# Shaping a minibinder against a Flavobacterium endonuclease

The target, an endonuclease from Flavobacterium: MNHFVYILYSPTKDTYYIGETSDLENRLHWHNSGEFKSAYSKITNDWTVFFSFECQDIIQARKIEKHIKSMKSKIYLQNLSKHPEMSKKLIDRHP

The starting design, a 94-residue minibinder: MADIENMSSEELFELIFDLMFEITDLEEIAEEADKKKGKKKTAKEVKKAKKELLKILEEHNKAVEKGSKKAKKKVKKKLRKLIKKLAKLKKKLQ

Here is the predicted structure of the unmutated complex.
């Protein structure tokens, strides 16, 4: 089963969202729709994919998501996108 | 780790990134230990070290962008101090 860690960016709010999913395209639609009354769907509807990468399974994706969220840093996210080999390091570190 | 002085900008980035893994692991260990003791604030010390490391990453990005050898030297100095602090925190948790 394919699984993804993704980072969304909203230009309107200048903010990032980190998550995991098995279906990135459908998940982006949910974030931008008004149909799911989550805090993030009420904040904005202009989410774009900033960076994403495929994981081996949901367990690995959730471990990596937790790590990225714990940084709470735009600089970290920007460096992760600029250095694609770092997603390989994330995968190798969370087997 | 002993050879920070001779590291390239890419090697320093990789070191900073590896330290983020160590700090994240250490934070989890410290939170568990603090929960068991109820009085130790080791997790707060680790969180402060994490904030310092993220600031060092920001400073490193600026040093690379500007090509500043002086700023790169400051990043190396701060990394040495942070590594010593992490070593002390690891000992405290063992």
């Amino acid at each position: 089963m394919n699984h993804f860690v993704y980072i969304l960016y909203s230009p309107t709010k200048d903010t990032y969202y980190i998550g995991e999913t098995s279906d990135l395209e459908n998940r982006l639609h949910w974030h931008n729709s008004g149909e799911f009354k989550s805090a993030y769907s009420k904040i904005t509807n202009d989410w774009t994919v900033f960076f994403s990468f495929e994981c081996q399974d949901i367990i690995q994706a959730r471990k990596i998501e937790k790590h990225i969220k714990s940084m709470k840093s735009k600089i970290y996210l920007q460096n992760l996108s600029k250095h694609p080999e770092m997603s390989k390091k994330l995968i190798d570190r969370h087997p | 780790m002993a050879d920070i002085e001779n590291m390239s900008s890419e090697e320093l980035f990789e070191l900073i990134f590896d330290l983020m893994f160590e700090i994240t692991d250490l934070e989890e260990i410290a939170e568990e230990a603090d929960k068991k003791k109820g009085k130790k604030k080791t997790a707060k010390e680790v969180k402060k070290a994490k904030k310092e490391l993220l600031k060092i990453l920001e400073e490193h990005n600026k040093a690379v962008e500007k090509g500043s050898k002086k700023a790169k030297k400051k990043v190396k100095k701060k990394l040495r101090k942070l590594i010593k602090k992490l070593a002390k925190l690891k000992k405290k948790l063992q």

The site is mostly helical, including target M71, I75, Y76, M86, K89 and R93, with target S73 and H83 in loops. Binder helices 1 and 2 lie against it.

All structures are modelled, and each effect comes from comparing predicted interface scores rather than from measurement. Every step mutates the working design, the best binder so far, and is judged against it.

## The two helices across the site

Q: Binder F21, on helix 1, rests against target H67, K89, L90, R93 and H94. What does F21Y do?

A: It is predicted to be neutral, so F21 stays. Tyrosine hydrogen-bonds to the backbone of target R93, which also gains a salt bridge with binder D18. The ring now touches only target R93 and H94, so polar gains may offset lost packing.

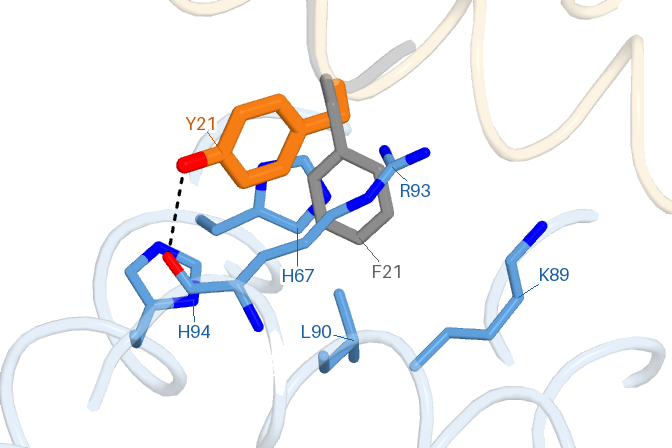
F21Y beside target H67, K89, L90, R93 and H94, with the old side chain gray, the new one orange and target residues blue. In every panel, a dashed line is a polar contact in that particular model; the text goes by what most predictions agree on, which may be fewer bonds.

Q: On helix 2, binder K50 hydrogen-bonds to the backbone of target S70 and touches target M71. How does K50L fare?

A: The score hardly moves, and lysine stays. Leucine gives up the hydrogen bond but still meets target M71, suggesting that this bond alone contributes little.

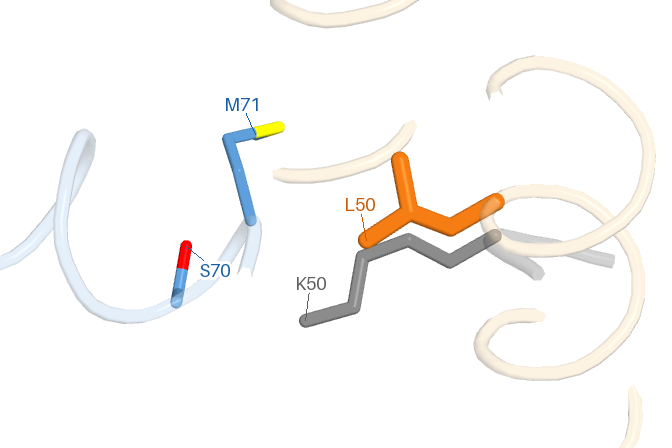
K50L with target S70 and M71.

Q: Binder M20, on helix 1, lies against target M71 and Y76. What follows from M20F?

A: Predicted binding is about the same, and the mutation is set aside. The ring reaches both partners, but binder L54 loses target M71, perhaps cancelling any benefit of the larger surface.

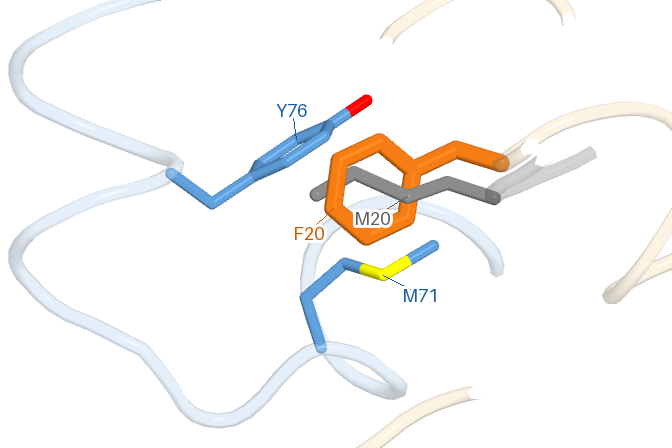
M20F with target M71 and Y76.

Q: Binder L54, on helix 2, contacts target M71 and S73. What about L54Y?

A: It is predicted to be strongly deleterious and is discarded. The model cannot place the binder with confidence, so crowding by the ring is only a guess.

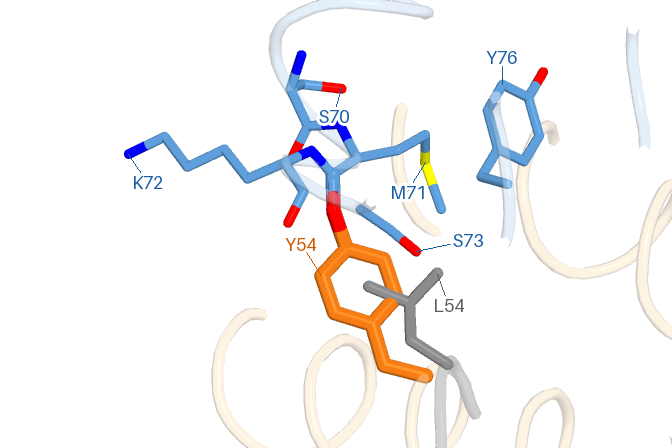
L54Y among target S70, M71, K72, S73 and Y76.

Q: Binder D25, on helix 1, only grazes target R93. Does D25E change anything?

A: The predicted effect is neutral, and aspartate remains. Despite its longer reach, glutamate finds no lasting partner, so this position seems peripheral.

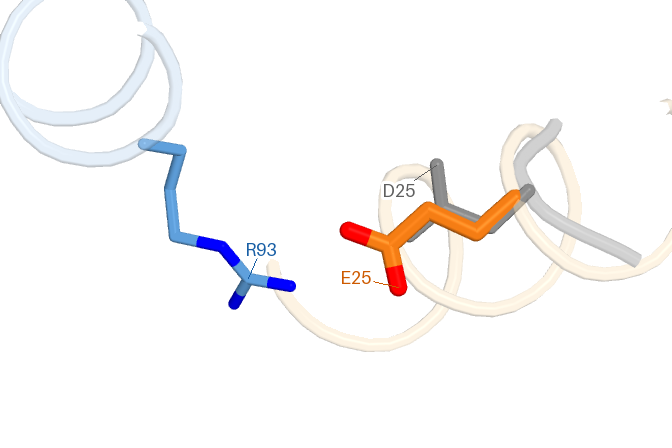
D25E near target R93.

Q: Binder E58, on helix 2, leans on target I75. How does E58L compare?

A: It scores about level and is not kept. Leucine touches the same residue, while binder D18 gains a salt bridge to target R93. Glutamate's carbon chain may already supply enough nonpolar contact.

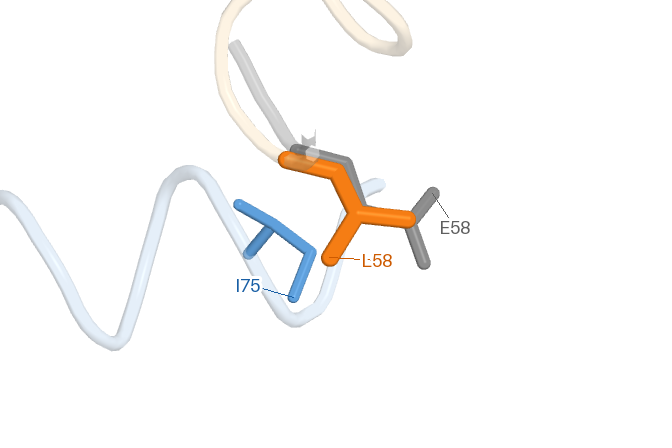
E58L with target I75.

Q: Back at binder M20, between target M71 and Y76, what does M20L do?

A: The mutant is predicted to bind much more tightly and becomes the working design. Leucine keeps both partners, binder L54 now reaches target Y76, and binder K50 adds a hydrogen bond to target S70. A compact, branched side chain probably lets the neighbours settle closer than methionine or phenylalanine does.

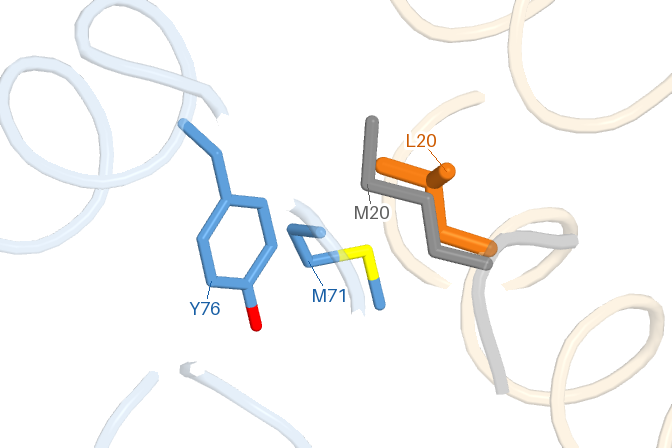
M20L with target M71 and Y76.

## Around target N79, H83 and M86

Q: Binder F17, on helix 1, sits against target Y76 and M86. What happens with F17Y?

A: Binding is predicted to be weaker, so F17 stays. Tyrosine trades target Y76 for K89, and binder F13 loses target N79 and M86. The hydroxyl may suit this nonpolar patch poorly and displace the ring.

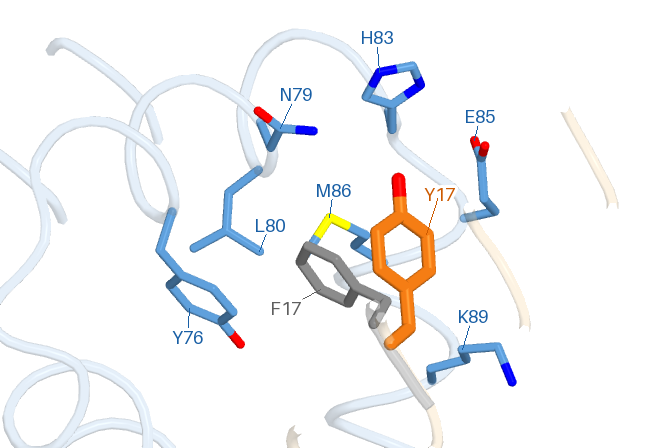
F17Y among target Y76, N79, L80, H83, E85, M86 and K89.

Q: Binder E10, on helix 1, lies near the like charge of target E85. What is the effect of E10D?

A: It is predicted to be neutral and is left out. The shorter aspartate makes no stable contact, suggesting that any repulsion here is minor.

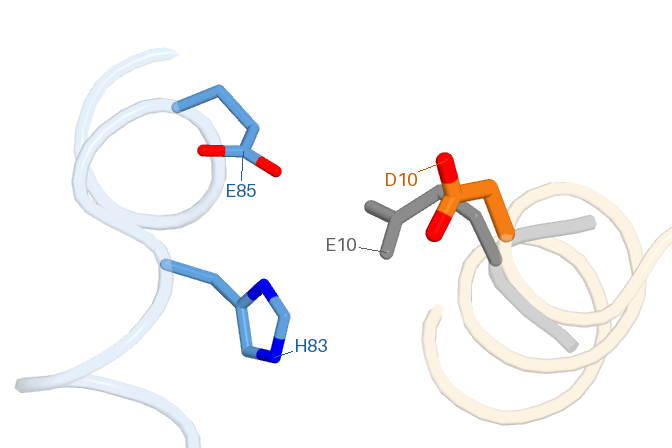
E10D near target H83 and E85.

Q: Binder N61, on helix 2, just brushes target I75 and N79. How does N61I do?

A: It is inferior by the score and is dropped. Isoleucine presses on target N79, while binder L57 exchanges that residue for target Y76. A nonpolar group may be a poor neighbour for the target's amide.

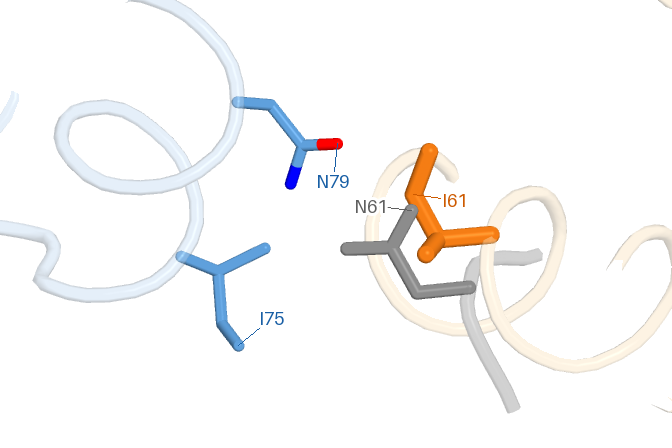
N61I with target I75 and N79.

Q: In the working design, binder F13 on helix 1 touches target N79, H83 and M86. What comes of F13L?

A: It is predicted to be beneficial and is carried forward. Leucine contacts only target H83, but binder F17 reaches target N79, and binder E14 packs and forms a salt bridge with target K89. Removing the ring may let the helix seat better.

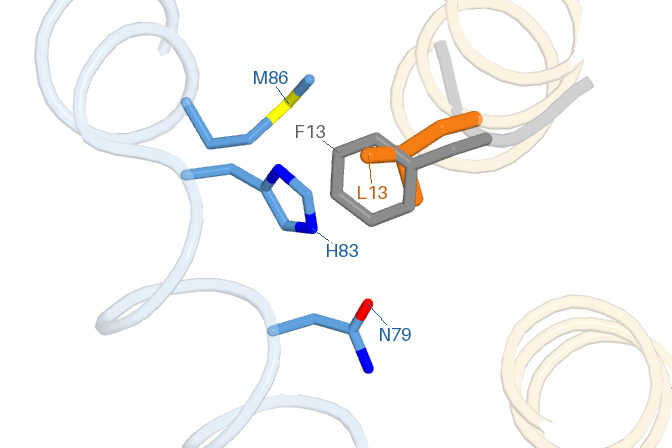
F13L with target N79, H83 and M86.

Q: Binder L13 now rests on target H83. What does L13A bring?

A: The mutant is predicted to bind more weakly, so leucine stays. Alanine loses target H83 and scarcely reaches target M86, although binder F17 gains target L80. The position seems to want a medium-sized side chain.

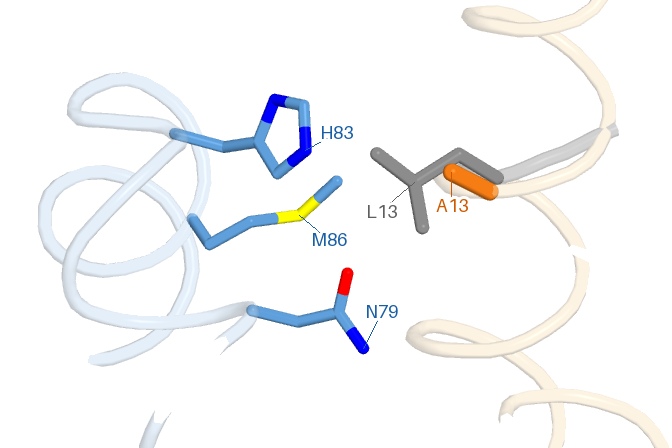
L13A with target N79, H83 and M86.

Q: Binder E14, on helix 1, lies along target K89 and pairs with its charge. How does E14N fare?

A: There is little predicted change, and glutamate is retained. Asparagine only skims target E85, M86 and K89. The salt bridge appears dispensable, so it is unlikely to explain the gain from F13L by itself.

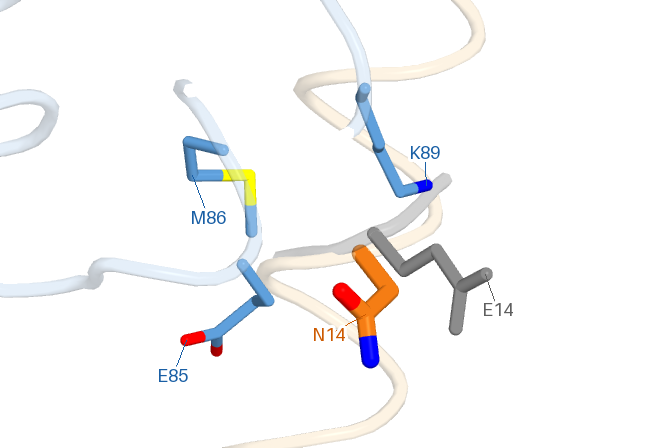
E14N near target E85, M86 and K89.

Q: Binder N61 now hydrogen-bonds to target N79. What about N61D?

A: The two score alike, and asparagine remains. Aspartate preserves the hydrogen bond, so small size and polarity seem to matter more than charge.

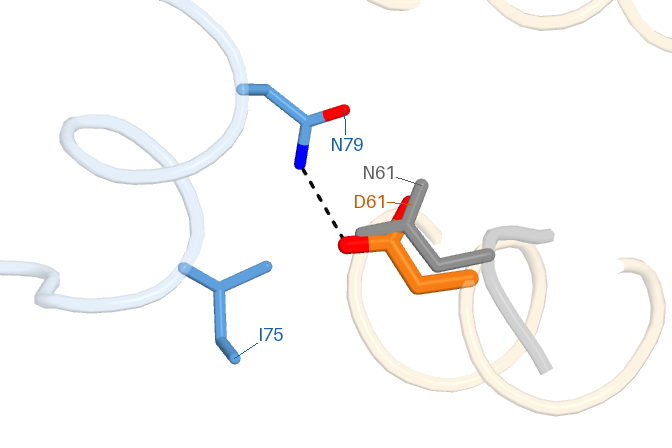
N61D with target I75 and N79.

## Around target K66, S70 and M71

Q: Binder L54 currently contacts target M71, S73 and Y76. What does L54F do?

A: Predicted binding is far weaker, and leucine stays. The ring loses target Y76. Binder T24 gains target M71, but the bridge from binder E14 to target K89 and one bond from binder K50 to target S70 disappear. With both aromatics faring badly, this space is probably too tight for a ring.

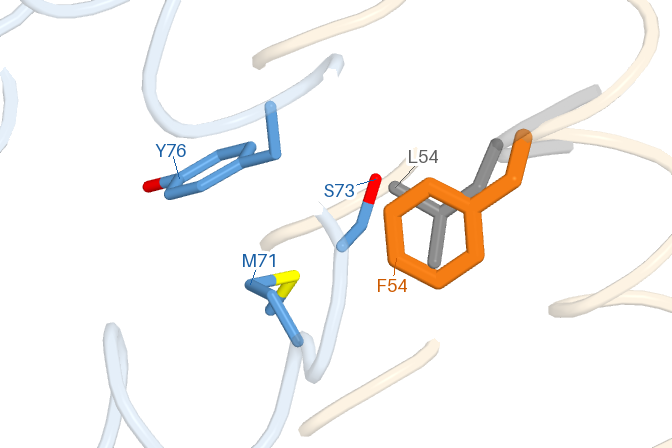
L54F with target M71, S73 and Y76.

Q: Binder K50 makes hydrogen bonds to target S70, including its backbone, and touches target M71. What follows from K50Y?

A: It is far inferior by the score and is rejected. No reliable bound arrangement emerges. Since leucine is tolerated in the starting design, the rigid ring is a likelier cause than the missing bonds.

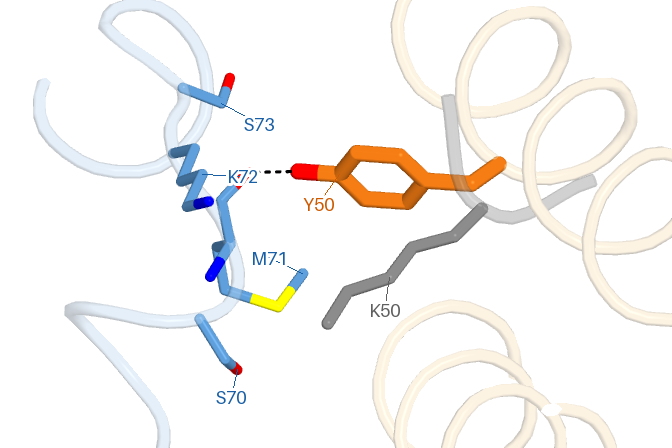
K50Y among target S70, M71, K72 and S73.

Q: Binder E28, on helix 1, forms a salt bridge with target K66. How does E28D compare?

A: It is predicted to be neutral and is not adopted. Aspartate holds no steady contact, and binder F21 loses target L90. The bridge seems to add little, as is common for exposed charge pairs.

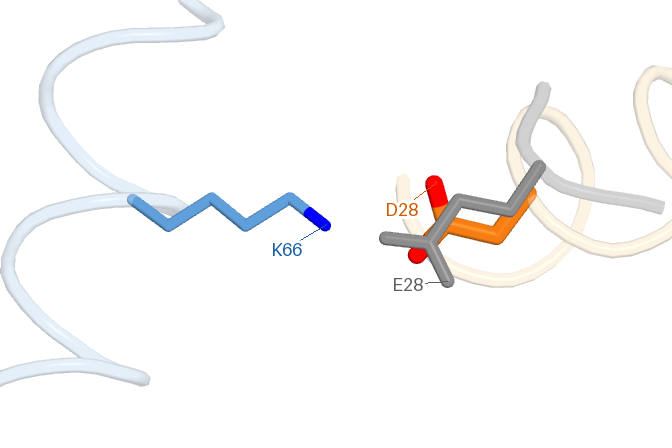
E28D near target K66.

## The flanks of the site

Q: Returning to binder N61 and its hydrogen bond with target N79, what does N61Y do?

A: The mutation is predicted to be deleterious, so N61 stays. Tyrosine lies on target I75 without that bond, and binder L57 gains target Y76. As with isoleucine, extra packing seems a poor substitute for a small polar group.

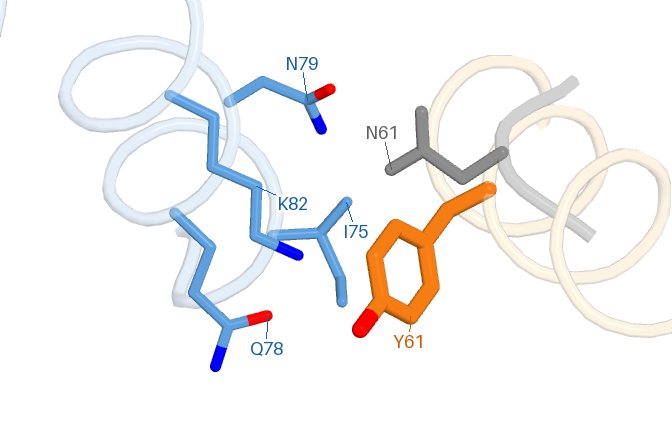
N61Y among target I75, Q78, N79 and K82.

Q: Binder F21 meets target H67, K89, L90, R93 and H94. What happens with F21I?

A: The mutant is predicted to bind more tightly and becomes the working design. Isoleucine keeps every partner except target H94, and binder D18 now packs against target K89. The smaller aliphatic group may fit more snugly than either ring.

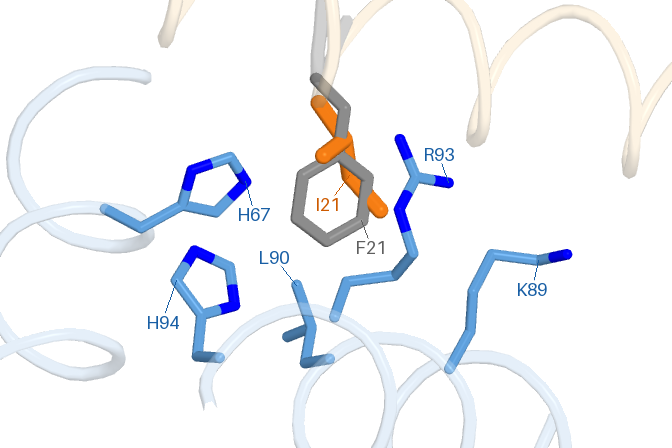
F21I with target H67, K89, L90, R93 and H94.

## What this target wants

The best design overall carries F13L, M20L and F21I. It is far superior to the start by the score, and its interface is modelled with confidence.

Its sequence: MADIENMSSEELLELIFDLLIEITDLEEIAEEADKKKGKKKTAKEVKKAKKELLKILEEHNKAVEKGSKKAKKKVKKKLRKLIKKLAKLKKKLQ

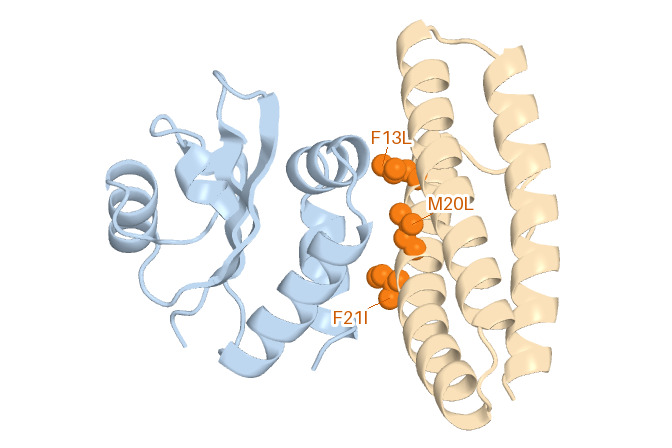
The final complex, with the target pale blue, the binder pale orange and side chains that differ from the start as orange spheres.

The predictions favor medium, branched, nonpolar side chains at the core. Binder L20 and L54 share target M71 and Y76, binder I21 fits among target H67, K89, L90 and R93, and binder L13 covers target H83. Binder position 17 prefers phenylalanine to tyrosine against target Y76, L80 and M86.

Around this core, binder K50 bonds to target S70, and a small polar residue suits binder position 61 beside target N79. Binder D18 pairs with target K89 and R93, and binder L57 touches target I75 and N79, though neither is varied here. The acidic residues at binder positions 10, 14, 25, 28 and 58 each tolerate the one substitution tried.

The predictions argue most strongly against aromatic rings at binder position 54 and tyrosine at 50. They also disfavor alanine at 13, tyrosine at 17, and isoleucine or tyrosine at 61.